An arginine on a loop stood out at the edge of a largely hydrophobic site on the target, a helix-turn-helix transcriptional regulator from Bradyrhizobium.

Target: MTAIAVRESLAVKRSICPGVRPAIGLALPRASIDGLGLGDAFRALFKTDALDAAIVSLTASPRVQAVAAEMFSPPIAGNAAQLLLSAHAAEIVVHALFSERGRIAFDPAADLQRIRLQSVKEQMDADLAYPWSIDELARNAGLSRRSFNQKFQMAYGESAIDYLRGQRLDAARALLIHRRLSVTEAAYRVGYAHPANFATAFRRRFGHSPSRLQ

Starting 65-residue minibinder: MPFEIKDEEDFEKFKEELKKLEDAVLVMLFLKKDKDKDEVKARVAAFKKENLDDIFKIIYELLKE

In silico complex, binder last:
């Protein structure tokens, strides 16, 4: 009964949210990892980091691909399917820890860093008016302030603060054109505490004062 | 315990189950569709409970790749 209900729910949800890719997550409690004597293997796989969390990308071997295909489309149902899924999970963990492919091609720290930097950039885009600080952005990316500034500039061609400033000014310009807000209202809406500073930055970016768009 | 994630509601259930753990290793398998083939990407994460919100953000981004 429970397995059937979960299956029916998953089928309906697939049709409802087509943008989310199918995935299988395998959670192994730390006590189980230590009890199996695998703690050192996991620490070696995760060569970092400052966050007490890491994600490592591995290229799937043909065996890993075959096992994963069965996990996504199991050939049996019921309690036997659950047991088979657990056996496949154990096999995947072994391949993740001891596969030679993991050693060959990939810098796991760089992949995680890229994902975290993109997430921070999207956080700023989602709430431009929030008083973001470098310390907060760096913390969200799992980096020191110096490392965050350096790596954000390398990834996006400008500092995070310059990026935020540009996004705020672009959004304010759109508000002035499309929403008929006053200059002061637009400045506050995009996170400027002082409309005079907004006007100076706006002129620097667009070549004219924001009042010209009213 | 294996978790199948097919939509955002499954992701919310997955998050609730992970919140019950103190420290864990998470192995994520993703299907990446290519024009001519399906390819599975495997990602392995270790986390502590206090960093779980950061892990959720990263997993969500991986689900959208």

The binder's three strands paired with target strands, and its second helix lay against the target. All structures and outcomes here were computed, not measured.

Following tyrosine in place of Lys32 and lysine in place of Arg43 in the binder, the complex showed impaired predicted binding. Lys32 had grazed target Arg21, while Arg43 had hydrogen-bonded to target Ser57 and formed a salt bridge with Asp111. The variant could not be placed reliably, leaving the cause unclear.

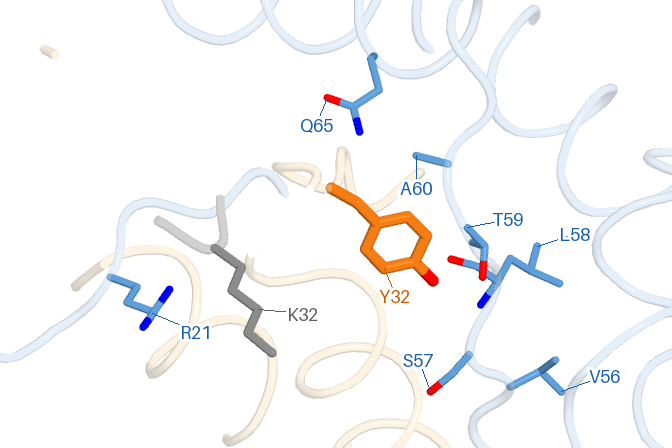
Tyrosine (orange) in place of Lys32 (gray), laid onto the earlier pose near target Arg21 and Gln65 (blue). In every panel, a dashed line is a polar contact in that particular model; some don't hold up in repeat predictions, and the text doesn't count them.

For tyrosine in place of Lys6, arginine in place of Lys13 and tyrosine in place of Val27, the computed result was a loss relative to the running best. The lysines had made little or no contact, whereas Val27 had paired with target Leu26. Crowding there was plausible, but no dependable pose emerged.

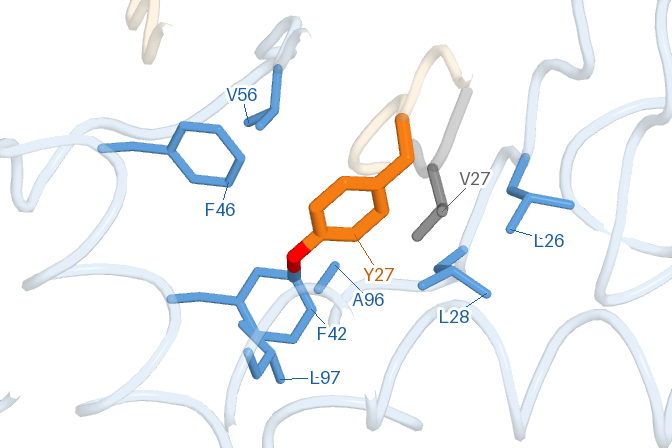
Tyrosine in place of Val27, near target Leu26, Leu28 and Phe42.

With arginine in place of Phe3 and glutamate in place of Arg43, modelled binding was on par with the running best. The pose shifted, and position 3 switched backbone partners from target Gly25 to Ser9. Position 43 traded its salt bridge with target Asp111 for one with Arg21, perhaps an even exchange.

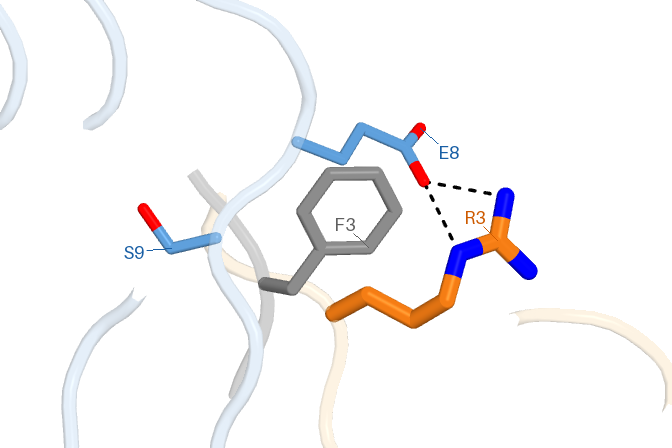
Arginine in place of Phe3 near target Glu8 and Ser9, with the old binder laid onto the new pose.

Given arginine in place of both Asp10 and Asp38, the design was expected to roughly equal the running best. Neither aspartate had held a steady contact, and Arg38 only brushed target Gln65. The starting design stayed.

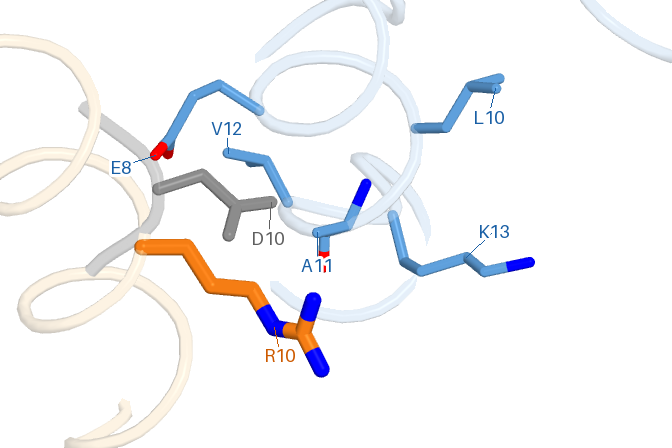
Arginine in place of Asp10, with target Glu8 and Lys13.

The design with isoleucine in place of Pro2 and phenylalanine in place of Leu62 was predicted to bind far more tightly. Ile2 kept proline's contacts with target Leu26 and Leu85 and added Ala89, plausibly filling that hydrophobic patch better. Position 62 moved from target Ile115 to Asp107, Ala109 and Ala110. Both mutations were carried forward, their contributions unseparated.

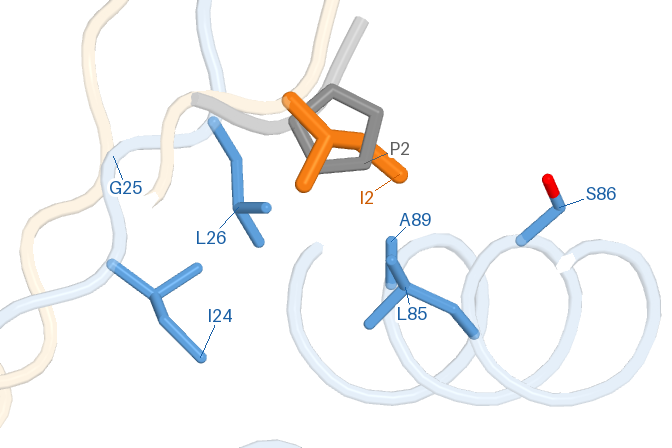
Isoleucine in place of Pro2, near target Leu26, Leu85 and Ala89.

Following isoleucine in place of Glu4, tyrosine in place of Val25 and isoleucine in place of Leu29, the binder was modelled to bind more strongly. Glu4 had skimmed a nonpolar surface, whereas Ile4 settled against target Ile24 and Phe72. Tyr25 extended beyond target Ile33 and Phe42 to Arg30 and Phe46. Ile29 kept target Ile92 but lost Met71 and Phe72. All three joined the running best.

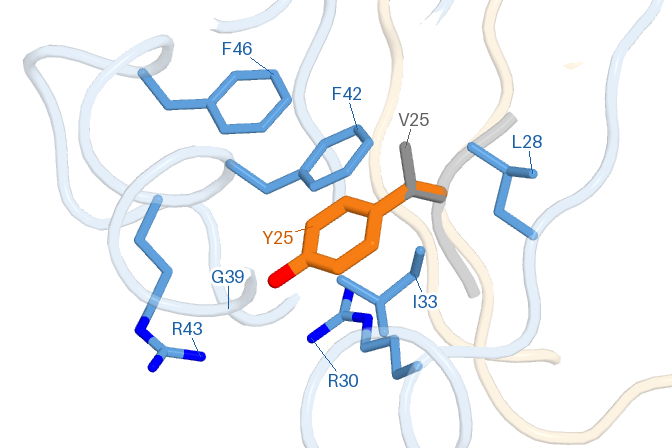
Tyrosine in place of Val25, near target Arg30, Ile33, Phe42 and Phe46.

After tyrosine in place of Asp23 and isoleucine in place of Val40, the complex showed essentially unchanged predicted binding. In a shifted pose, position 23 left target Arg30 for Pro29, while Ile40 added target Ala68 and a backbone hydrogen bond to Ala60. Gains and losses apparently balanced, and neither mutation was kept.

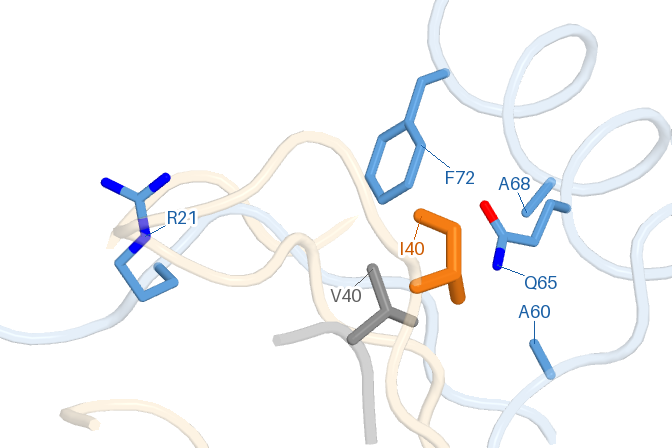
Isoleucine in place of Val40, near target Ala60, Gln65 and Ala68.

For isoleucine in place of Lys33 and leucine in place of Ala46, the computed result was a loss in binding. Position 33 moved from target Arg21 to Pro22 and Phe72, and Leu46 added target Phe42. The pose shifted and binder Tyr25 lost target Ile33, so the extra bulk may have displaced existing packing.

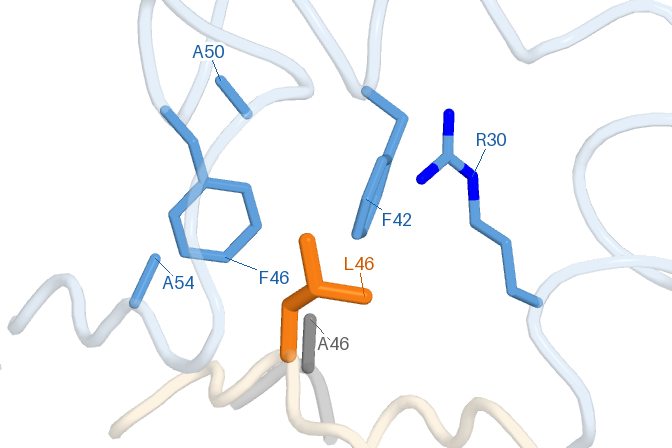
Leucine in place of Ala46, near target Phe42, Phe46 and Ala54.

With threonine in place of Ile2 and asparagine in place of Glu61, modelled binding was weaker than that of the running best. The smaller, polar Thr2 no longer reached target Ala89. Asn61 touched target Ile115 but lacked glutamate's salt bridge to Arg114. Either loss could have mattered.

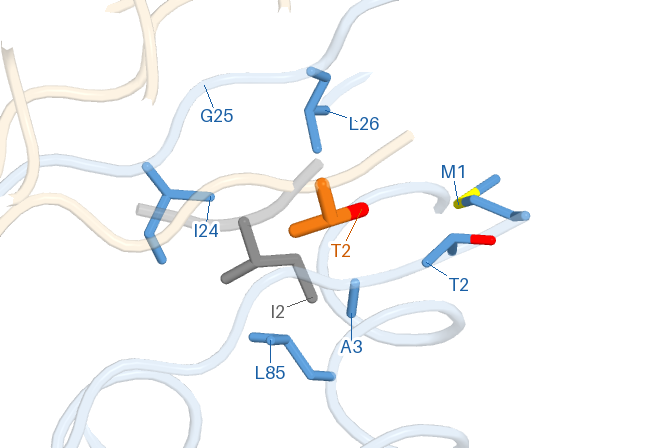
Threonine in place of Ile2, near target Leu26 and Leu85.

Given methionine in place of both Ile4 and Ile29, and arginine in place of Ile58, the design was expected to fall short of the running best. The methionines preserved their positions' contacts, with Met4 adding target Met71. Arg58 lost isoleucine's hydrophobic packing against target Ile55, Leu112 and Ile115, making it the likeliest cause.

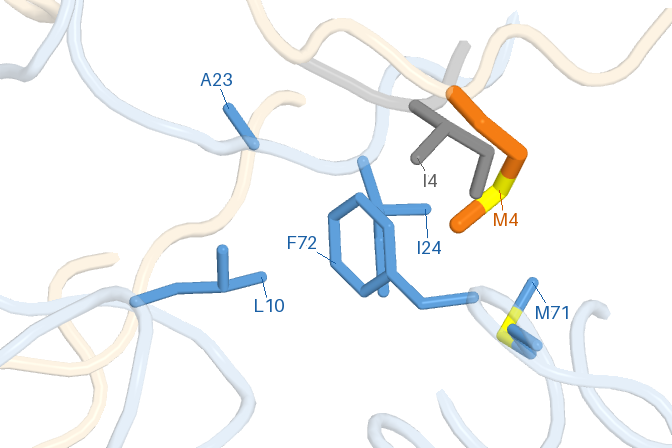
Methionine in place of Ile4, near target Ile24, Met71 and Phe72.

The design with glutamine in place of Phe3 and isoleucine in place of Lys32 was predicted to bind more tightly. Gln3 lost the ring's packing but kept the backbone bond to target Gly25. Ile32 rested on target Ala23, where lysine had made only glancing contacts nearby. The binder's second strand slid by two residues, pairing Val27 with target Leu28, and binder Phe14 met target Gly25 through Ala27. A similar slide had accompanied the Leu46 design, so it could not alone explain the gain. Both mutations were carried forward.

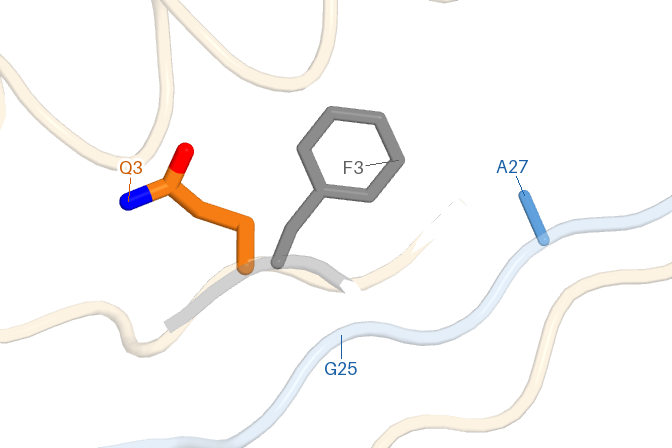
Glutamine in place of Phe3, near target Gly25 and Ala27.

Following isoleucine in place of Ala46, tyrosine in place of Asp54 and valine in place of Ile58, the binder was modelled to bind far more weakly. Ile46 exchanged target Phe46 for Leu45 as the pose moved. Tyr54 forfeited the salt bridge to target Arg116, and the shorter Val58 lost target Ile55, Phe106 and Ile115, probably loosening the binder's second helix.

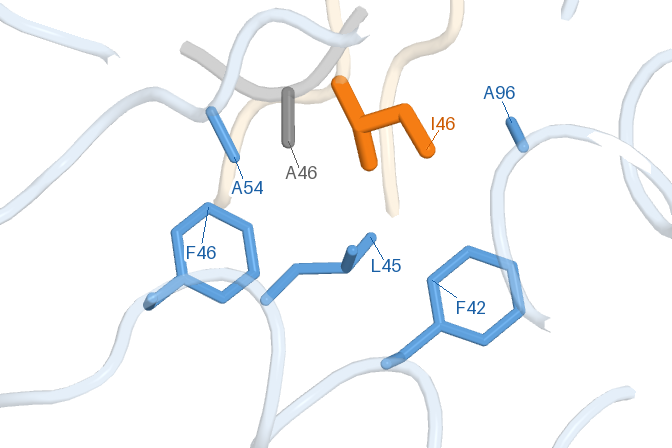
Isoleucine in place of Ala46, near target Phe42, Leu45 and Phe46.

After tyrosine in place of Arg43, glycine in place of Ala46 and asparagine in place of Glu65, the complex showed about the same predicted binding. Tyr43 still lay against target Ile55 and Ser57. Gly46 lost alanine's packing but stayed paired with target Ala54, and Asn65 lost a hydrogen bond to target Arg21. The lost contacts seemed dispensable, and the running best stood.

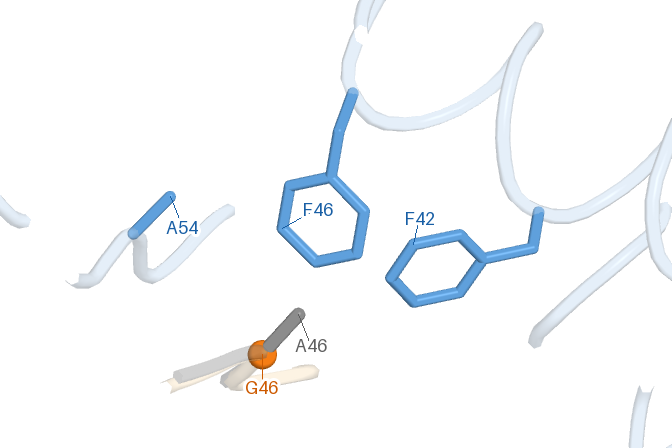
Glycine in place of Ala46, near target Phe42, Phe46 and Ala54.

For tyrosine in place of Phe30 and arginine in place of Ile32, the computed result was a large loss in binding. Position 30 moved from target Gly25 to Ala23, formerly the partner of binder Ile32. Arg32 only grazed target Arg21, whose like charge may have disfavored it.

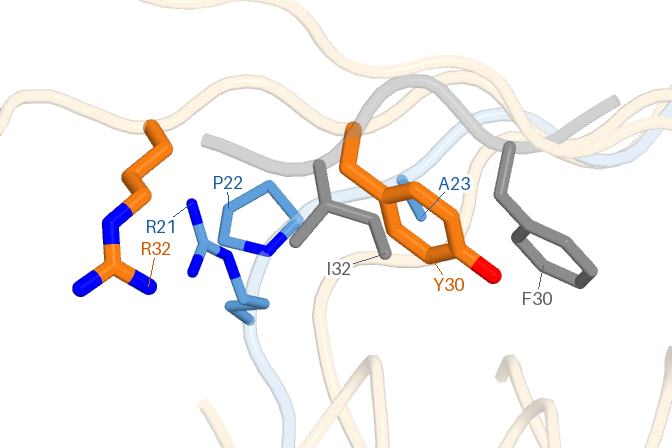
Tyrosine in place of Phe30 and arginine in place of Ile32 near target Arg21, Pro22 and Ala23, with the old binder laid onto the new pose.

With tyrosine in place of Ile5 and phenylalanine in place of Ala46, modelled binding was far weaker. Tyr5 kept its backbone bond to target Ala23 but lost the packing. The new phenylalanine added target Leu45, Val93, Ala96 and Leu97, yet binder Phe14 and Leu18 came off target Ala27. Accommodating the ring may have cost the wider fit.

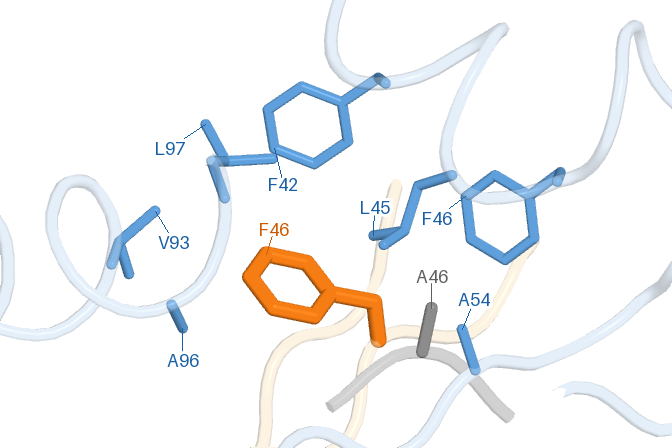
Phenylalanine in place of Ala46, near target Phe42, Phe46, Val93 and Leu97.

Given methionine in place of Leu26, serine in place of Val27 and leucine in place of Ile58, the design was expected to fall far short of the running best. Position 26 remained peripheral. Small, polar Ser27 kept target Phe42 but lost packing against Leu28, Arg30 and Ile33. Leu58 traded target Phe106 and Ile115 for Asp111, suggesting that shape mattered alongside hydrophobicity.

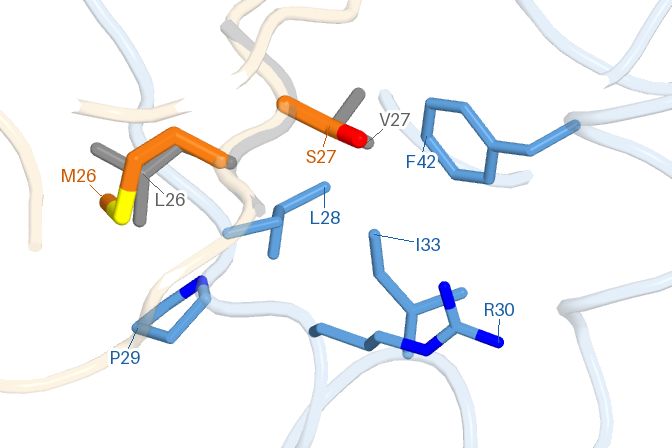
Serine in place of Val27 and methionine in place of Leu26, near target Leu28, Ile33 and Phe42.

The design with asparagine in place of Glu39 and tryptophan in place of Val44 was predicted to bind far less tightly. Asn39 largely withdrew from target Gln65. Trp44 kept valine's partners and added target Phe42, Val93 and Ala96, but the pose shifted and binder Phe14 and Leu18 left target Ala27. The ring was probably too bulky for the earlier arrangement.

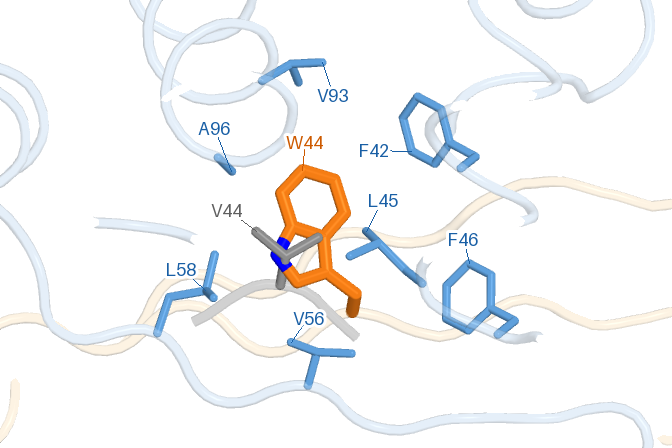
Tryptophan in place of Val44, near target Phe42, Leu45, Phe46 and Leu58.

The best design overall was the one that introduced Gln3 and Ile32, on top of Ile2, Ile4, Tyr25, Ile29 and Phe62. Its predicted binding far exceeded that of the start, with a confidently modelled interface.

Final design: MIQIIKDEEDFEKFKEELKKLEDAYLVMIFLIKDKDKDEVKARVAAFKKENLDDIFKIIYEFLKE

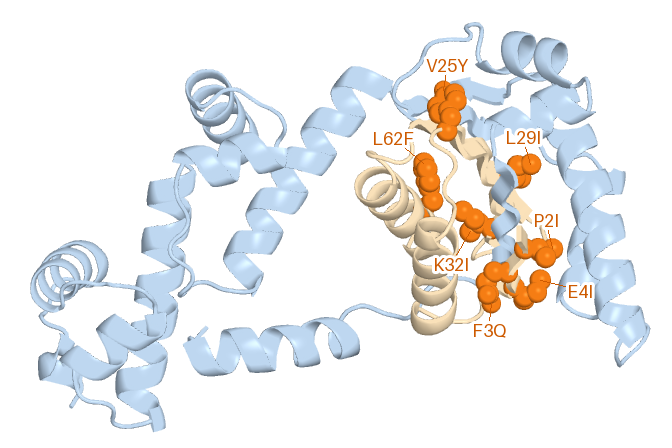
The final complex, with the target pale blue, the binder pale orange and side chains changed from the start as orange spheres.

The predictions favored a binder whose strands paired with target Pro22 through Arg30 and Asp52 through Leu58, backed by medium-sized hydrophobic side chains. Because mutations came in groups, preferences at single positions remained inferences. Binder Ile2 suited target Leu26, Leu85 and Ala89, and binder Ile4 suited target Ile24 and Phe72. Binder Val27, Ile29, Leu31 and Ile32 carried much of the second strand's packing. On the binder's second helix, Ile58 was preferred, with Asp54 opposite target Arg116, while binder positions 3 and 43 tolerated varied chemistry.

The predictions disfavored polar replacements at binder positions 2 and 27, arginine at 32, and every replacement tried for Ile58. They also favored keeping valine at binder position 44 and alanine or glycine at 46, where larger side chains could touch more of the target but appeared only in designs with weaker predicted binding.